Researcher: The target is the cyclic AMP receptor protein from Gammaproteobacteria: MTLPGRIAQTLLNLAKQPDAMTHPDGMQIKITRQEIGQIVGCSRETVGRILKMLEDQNLISAHGKTIVVYGTR

The starting antibody Fv, numbered sequentially along each chain, is: VH: EVQLQQSGPELEKPGASVKISCKASGYIFDTDSFNWVKQSNGKSLEWIGNIILIVDYTSYNQKFKGRATLTVDKSSSTAYMQLKSLTSEDSAVYYCARKEYYGSSPSYWGQGTTLTVSS VL: DIQMTQSPASLSASVGETVTITCRASKNIHKRLAWYQQKQGKSPQLLVYNADNLLEGVPSRFSGSGSGTQFSLKINSLQPEDFGSYYCQHNFKPPLTFGGGTKLEIK

The predicted pose of the binder on its target:
């Protein structure tokens, strides 16, 4: 699985966890770019670029450490 | 030059199902997504949904949720849209549109597939 | 859902004129807006992405502008090949709705 795929899958998995919060547009999770980078093995800056790409594909909305994963509920 | 080739016109009865194909002529990347769009009376455009290939994730316009199903067969580079429980209001032209991962909007469109649902 | 209100619904203009088409979003979509051209009997074609970025190969007489809720597509010095229909679409969040379209006809 590619690095963007690993990050996307990580966010989807976190959105399924019991501590994810409901959101009108899906599920909301709290995680930093640094934490994501530690999980998938890349820099915080690389995570930032990939999160932007995932926003452009309408999978997520990212603002600070708050990430909404669309279409989950 | 056509980059996305859609299946031909469909004529169906109310209550039936249809499955429209959209074949990419080149390599598709897991980082691409496919969007499906309905055009009624040659005017109104409606977004049906998209499928994000990297995680096989779909989202749907609520108007079509439960009736539309989006899939991709990566081995044949073909995206599909199935629409069930057809009514005459589903008579329209249906487009597939490919968004590259680094693009913010779909830049490759199929030629369209005309669906006629006659009562 | 975010609604896109596009105006005018139709517009008549002569070759060489400058026209402006507008699109209003019901919520702040920042710059997440695209413009498409659709010629009669053809598929939509992307002209502008992210409100003001021209897709490679699109003539420079086209320009997009705006952010937030108000957006415009301007076509300077209209050419015969510019007549057809134009649509805006947001990509801020699903559903990715379109404006109602503007039919641009030759006067």

Modeller: All structures and shifts in binding here are computed predictions, with no measurement to confirm them.

Researcher: The first mutant combines heavy-chain Y102L and light-chain K93Y. Y102 rests on target M53, while K93 lies against target Y70 and D25, forming a salt bridge with the aspartate. What happens?

Modeller: It is inferior to the start by the score. The pose shifts and L102 only grazes target D56. Y93 keeps the packing but lacks the charge for a salt bridge, which may be part of the cost.

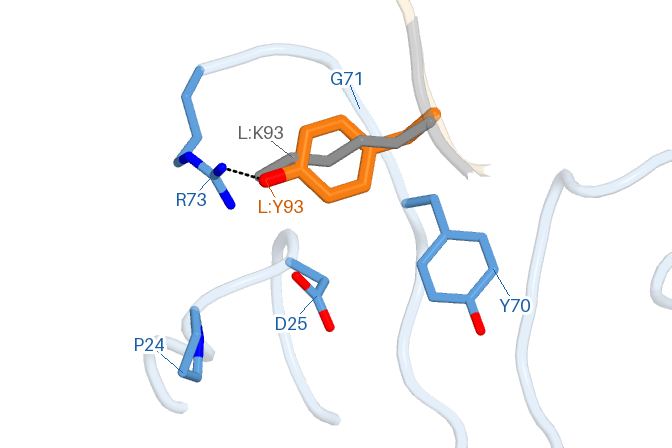
Light-chain K93Y near target D25 and Y70, with the old binder overlaid on the new pose, the old side chain gray, the new orange and target residues blue. Here and below, any dashes link polar atoms that lie close in one sampled model; the description keeps to bonds found in a majority of the models.

Researcher: What about heavy-chain D30E and T31V? D30 has no steady contact, and the backbone of T31 hydrogen-bonds to target Q57.

Modeller: This mutant is more likely to bind, by the model, and becomes the best design so far. The longer E30 reaches target T2 with a hydrogen bond, and V31 keeps the backbone bond while adding nonpolar packing on target P4. Either could help.

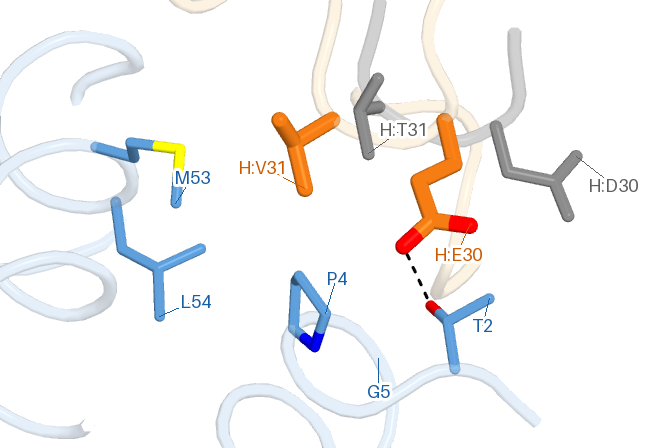
Heavy-chain T31V and D30E beside target T2, P4 and M53.

Researcher: Building on that, take heavy-chain Y57A and light-chain L96F. Y57 covers target L12, L59 and Y70 and hydrogen-bonds to the Y70 backbone; L96 leans on target N58.

Modeller: The pair is computed to be strongly unfavorable, and no reliable pose emerges. Alanine can supply neither the ring's packing nor its hydrogen bond, and phenylalanine may crowd target N58.

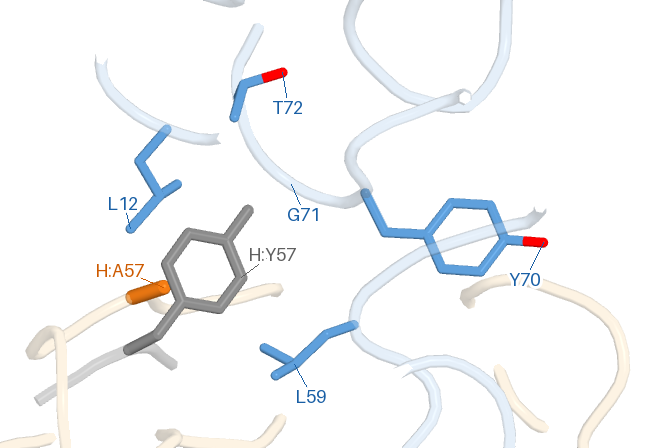
Heavy-chain Y57A with target L12, L59 and Y70.

Researcher: And heavy-chain D32L with V55I? D32 brushes target Q57, and V55 sits against A8, Q9 and L12 on a target helix.

Modeller: By the score, it is inferior to the best design so far. L32 still only brushes target Q57, while I55 trades target Q9 for L59. Heavy-chain K99 loses a backbone bond to target Q57, so the added bulk may disturb the fit.

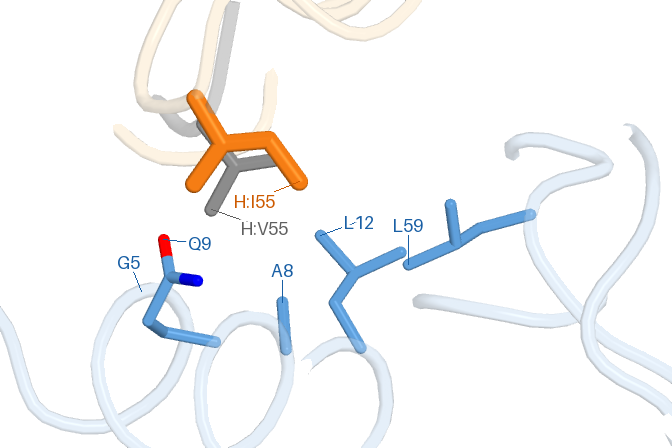
Heavy-chain V55I among target A8, Q9, L12 and L59.

Researcher: Consider heavy-chain I52P and E100W. I52 contacts target L59, and the E100 backbone hydrogen-bonds to target Q57.

Modeller: The model makes this one far less likely to bind. P52 still meets target L59, but W100 loses the backbone bond, and heavy-chain Y57 moves its hydrogen bond from target Y70 to L59. A rigid proline and a bulky tryptophan could each distort a loop.

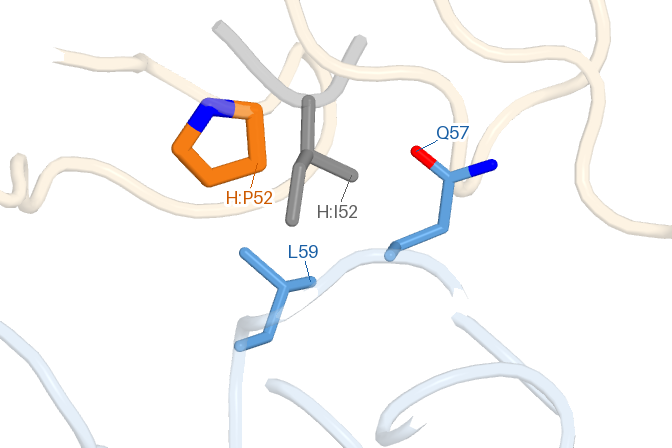
Heavy-chain I52P near target Q57 and L59.

Researcher: How do heavy-chain E30R, N50D and Y102H fare? E30 hydrogen-bonds to target T2, N50 grazes target Q57 and N58, and Y102 currently has no stable partner.

Modeller: They are computed to be very unfavorable, with no dependable pose. Reversing one charge and adding another at the interface may be responsible, but the effects cannot be separated.

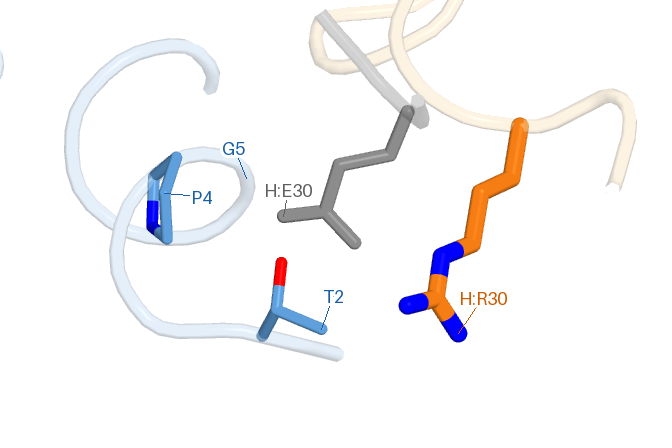
Heavy-chain E30R near target T2, P4 and G5, with the mutant overlaid on the earlier design's pose.

Researcher: Next are heavy-chain I54Q and Y101L with light-chain L96Q. I54 skims target G5, Y101 lies on target M53, and L96 on target N58.

Modeller: The result is inferior by the score. Q54 skims target M1, L101 retains target M53, and Q96 even adds a hydrogen bond to target N58. The contacts do not explain the decline.

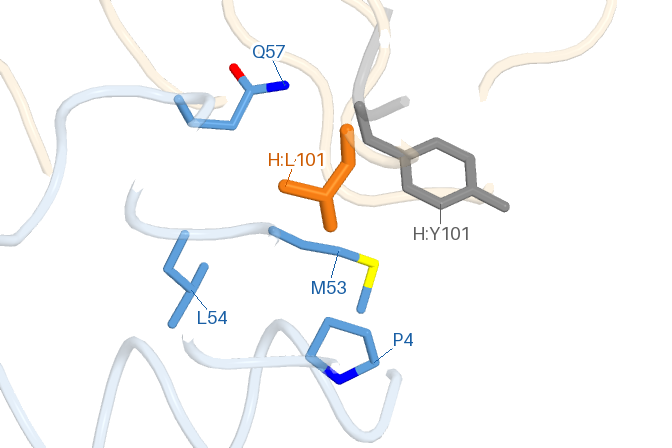
Heavy-chain Y101L beside target M53 and Q57.

Researcher: Suppose heavy-chain Y57N joins light-chain R32Q. Y57 spans target L12, L59 and Y70. R32 forms a salt bridge with target D56 and bonds to the target E55 backbone, though it is close to the positive target K52.

Modeller: That mutant is less likely to bind, by the model. N57 keeps only target L59, and Q32 has no lasting contact. Any relief from charge repulsion seems outweighed by the lost interactions.

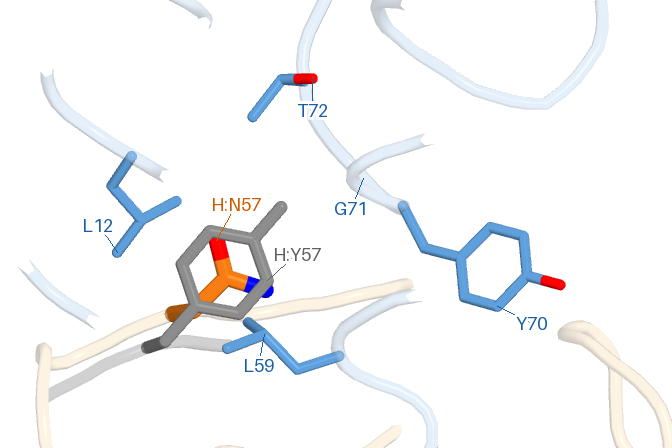
Heavy-chain Y57N with target L12, L59 and Y70.

Researcher: What of light-chain P94R and L96S? Both original residues press on target N58, and P94 also meets target Y70.

Modeller: By the score this is greatly inferior, and the model cannot place it confidently. Replacing compact nonpolar side chains with polar ones plausibly removes packing, and losing proline may loosen the loop.

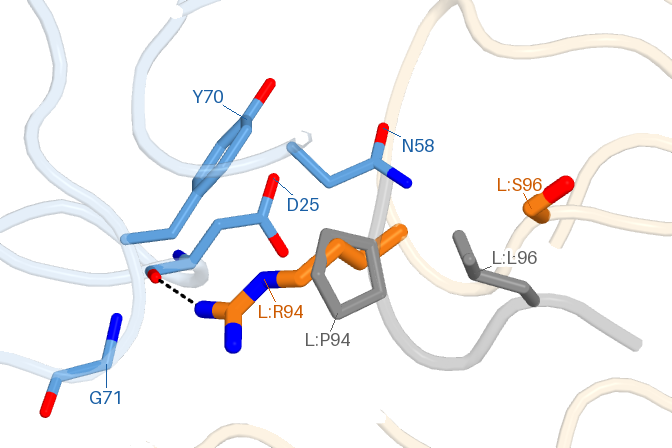
Light-chain P94R and L96S near target N58 and Y70.

Researcher: Another mutant has heavy-chain V55N and light-chain F92V. V55 nestles against target A8, Q9 and L12; F92 lightly touches target N58 and Y70.

Modeller: The combination is computed to be unfavorable. V92 makes the same light contacts. N55 hydrogen-bonds to target Q9 but gives up the packing, probably a poor trade on this largely nonpolar patch.

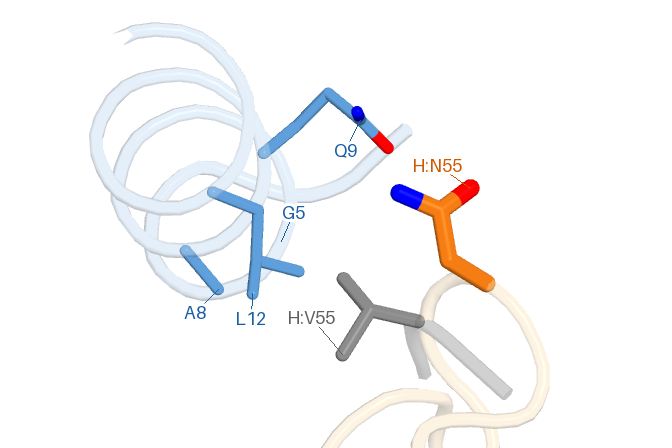
Heavy-chain V55N facing target A8, Q9 and L12.

Researcher: And heavy-chain S33L plus Y57T? S33 hydrogen-bonds to target Q57, and Y57 provides the ring against target L12, L59 and Y70.

Modeller: It is much less likely to bind, by the model, which finds no trustworthy pose. Leucine lacks serine's hydroxyl, and threonine is presumably too short to replace the ring.

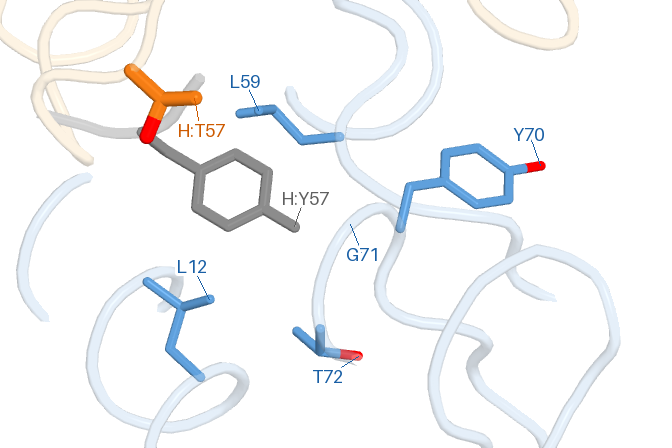
Heavy-chain Y57T near target L12, L59 and Y70.

Researcher: Take heavy-chain S33T and S104N with light-chain L96V. S33 bonds to target Q57, S104 brushes target D56, and L96 packs against target N58.

Modeller: This is inferior by the score. T33 preserves the bond and adds packing, while N104 merely brushes target K52 and D56. The shorter V96 hardly reaches target N58, a possible source of the loss.

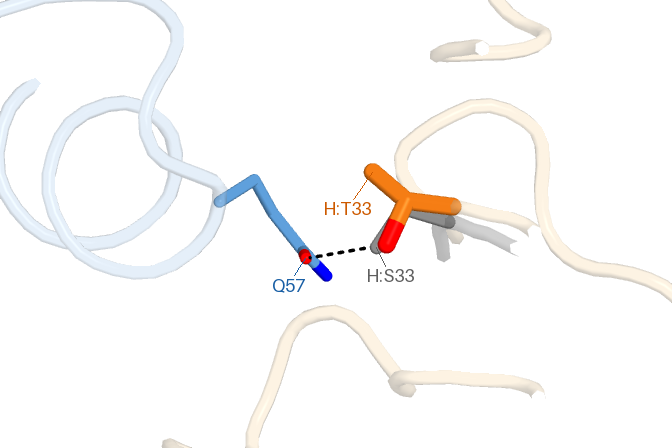
Heavy-chain S33T beside target Q57.

Researcher: What about heavy-chain Y57F with light-chain N91P and L96W? Y57 packs and bonds to the target Y70 backbone, the N91 backbone bonds to target N58, and L96 touches that same asparagine.

Modeller: These are computed to be highly unfavorable, leaving the pose uncertain. Phenylalanine lacks the hydroxyl, proline constrains the backbone and tryptophan needs more room; any might be the cause.

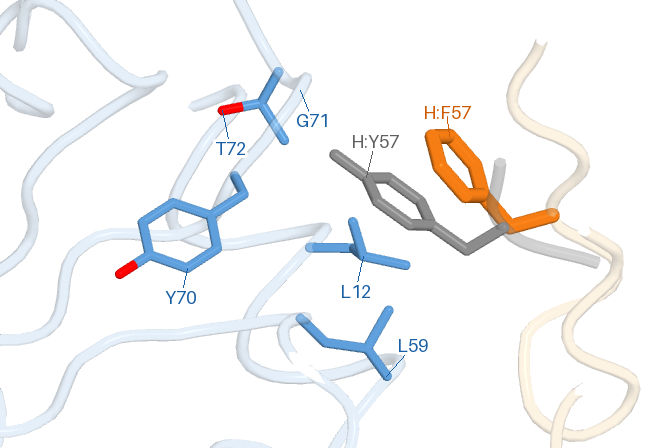
Heavy-chain Y57F with target L12, L59 and Y70.

Researcher: Now consider heavy-chain Y57H and K99I with light-chain F92Y. Y57 meets target L12, L59 and Y70; K99 hydrogen-bonds to target D56, Q57 and N58; F92 grazes target N58 and Y70.

Modeller: The mutant is superior by the score and is now the best design so far. H57 lies on target L12, L59 and G71 and keeps the Y70 backbone bond, suggesting that a ring able to hydrogen-bond suits this spot. I99 loses lysine's bonds and Y92 still only grazes. Heavy-chain V31 gains packing on target L54 and S33 a backbone bond to target Q57, but no single substitution can be credited.

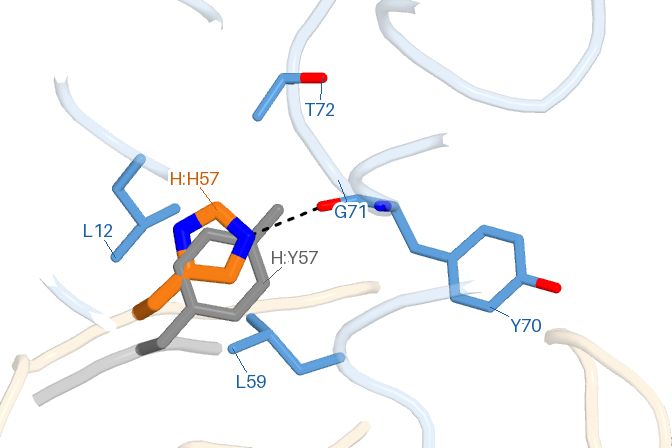
Heavy-chain Y57H among target L12, L59, Y70 and G71.

Researcher: From there, how do heavy-chain Y102F and light-chain N91Y and Y92K do? Y102 rests on target M53, N91 bonds through its backbone to target N58, and Y92 skims target N58 and Y70.

Modeller: By the model, they leave it far less likely to bind. F102 spreads onto target D56 and Q57, and the light-chain positions keep their contacts. However, heavy-chain S33 loses its backbone bond, heavy-chain I52 leaves target L59, and light-chain R32 nears the like-charged target K52. These indirect changes may explain it.

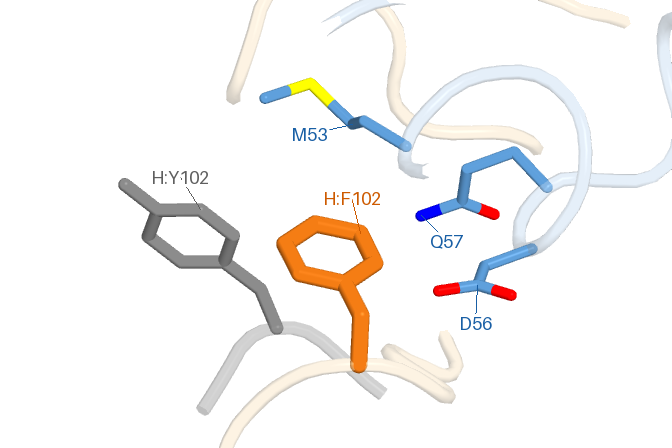
Heavy-chain Y102F beside target M53, D56 and Q57.

Researcher: And heavy-chain T58N with light-chain K93S? T58 just reaches target G71; K93 has its salt bridge with target D25 and lies along target Y70.

Modeller: The score marks this as far inferior. The new asparagine changes little, while S93 keeps target Y70 but loses D25. As with the earlier tyrosine, the missing positive charge is a likely reason.

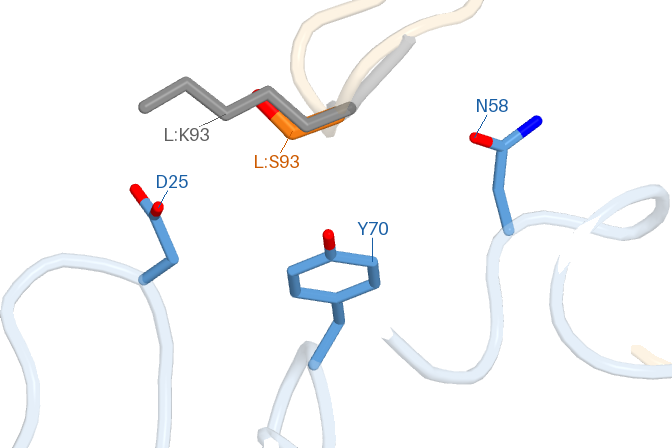
Light-chain K93S near target D25 and Y70.

Researcher: What follows from heavy-chain F29P and S107A? F29 packs against target P4 and M53, and S107 has no steady partner.

Modeller: They are computed to be about neutral and are not kept. Neither new residue holds a contact. Heavy-chain E30 gains packing on target P4, perhaps compensating, although it loses a bond to the target T2 backbone and light-chain R32 loses its salt bridge.

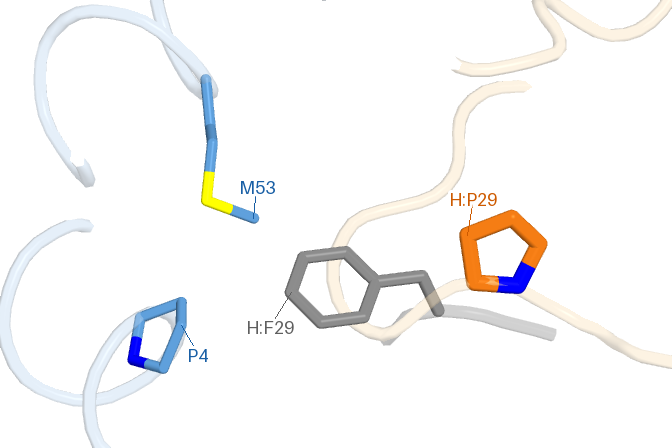
Heavy-chain F29P near target P4 and M53.

Researcher: Consider heavy-chain L53V and Y101S. L53 makes no stable contact, and Y101 now only brushes target D56.

Modeller: This pair is computed to be favorable and is kept. V53 stays out of contact and S101 grazes target M53 and Q57. Heavy-chain N50 and E100 gain hydrogen bonds to target Q57, while E30 loses its bond to the target T2 backbone. Smaller side chains may let the loops settle around target Q57.

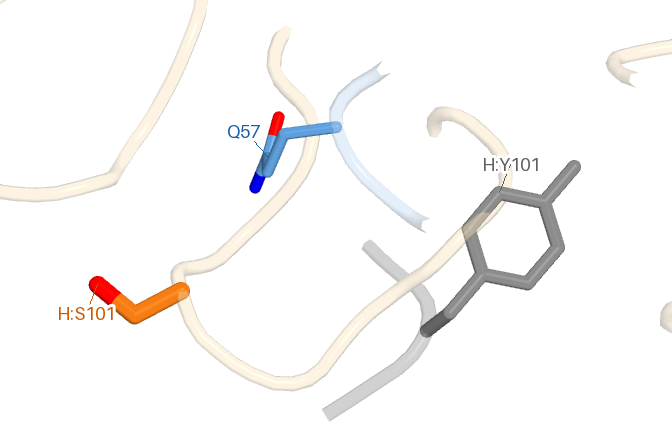
Heavy-chain Y101S beside target Q57, with the old binder overlaid on the new pose.

Researcher: Which design is best overall?

Modeller: That last mutant, far superior to the start by the score and with a confidently predicted interface. It carries heavy-chain D30E, T31V, L53V, Y57H, K99I and Y101S, plus light-chain F92Y: VH: EVQLQQSGPELEKPGASVKISCKASGYIFEVDSFNWVKQSNGKSLEWIGNIIVIVDHTSYNQKFKGRATLTVDKSSSTAYMQLKSLTSEDSAVYYCARIESYGSSPSYWGQGTTLTVSS VL: DIQMTQSPASLSASVGETVTITCRASKNIHKRLAWYQQKQGKSPQLLVYNADNLLEGVPSRFSGSGSGTQFSLKINSLQPEDFGSYYCQHNYKPPLTFGGGTKLEIK

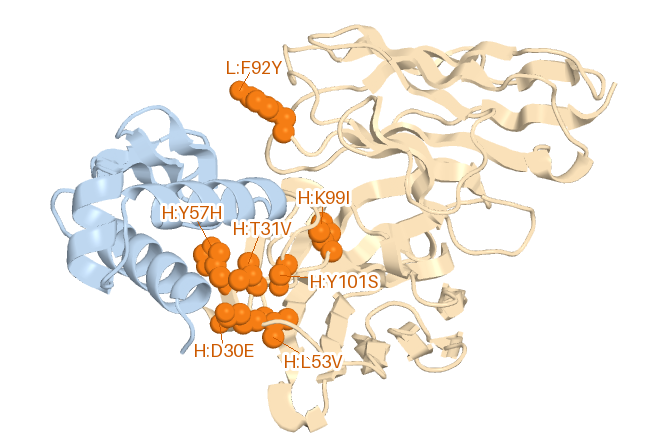
The final complex, with the target pale blue, the binder pale orange and side chains that differ from the start as orange spheres.

Researcher: So what does this target want from a binder?

Modeller: The predictions favor hydrogen bonds around target Q57, from heavy-chain S33 and N50 and the backbones of I99 and E100. Target A8, L12 and L59 suit nonpolar packing from heavy-chain V55 and I52, with a hydrogen-bonding ring, histidine or tyrosine, at heavy-chain 57. Heavy-chain E30 and V31 cover target T2 and P4.

Light-chain K93 and R32 offer positive charges to target D25 and D56, with stronger support for the lysine. Light-chain N91, P94 and L96 surround target N58.

The predictions discourage small side chains at heavy-chain 57, replacing heavy-chain V55 or light-chain L96, and neutralizing light-chain K93. Since substitutions always come in groups, these preferences are inferences.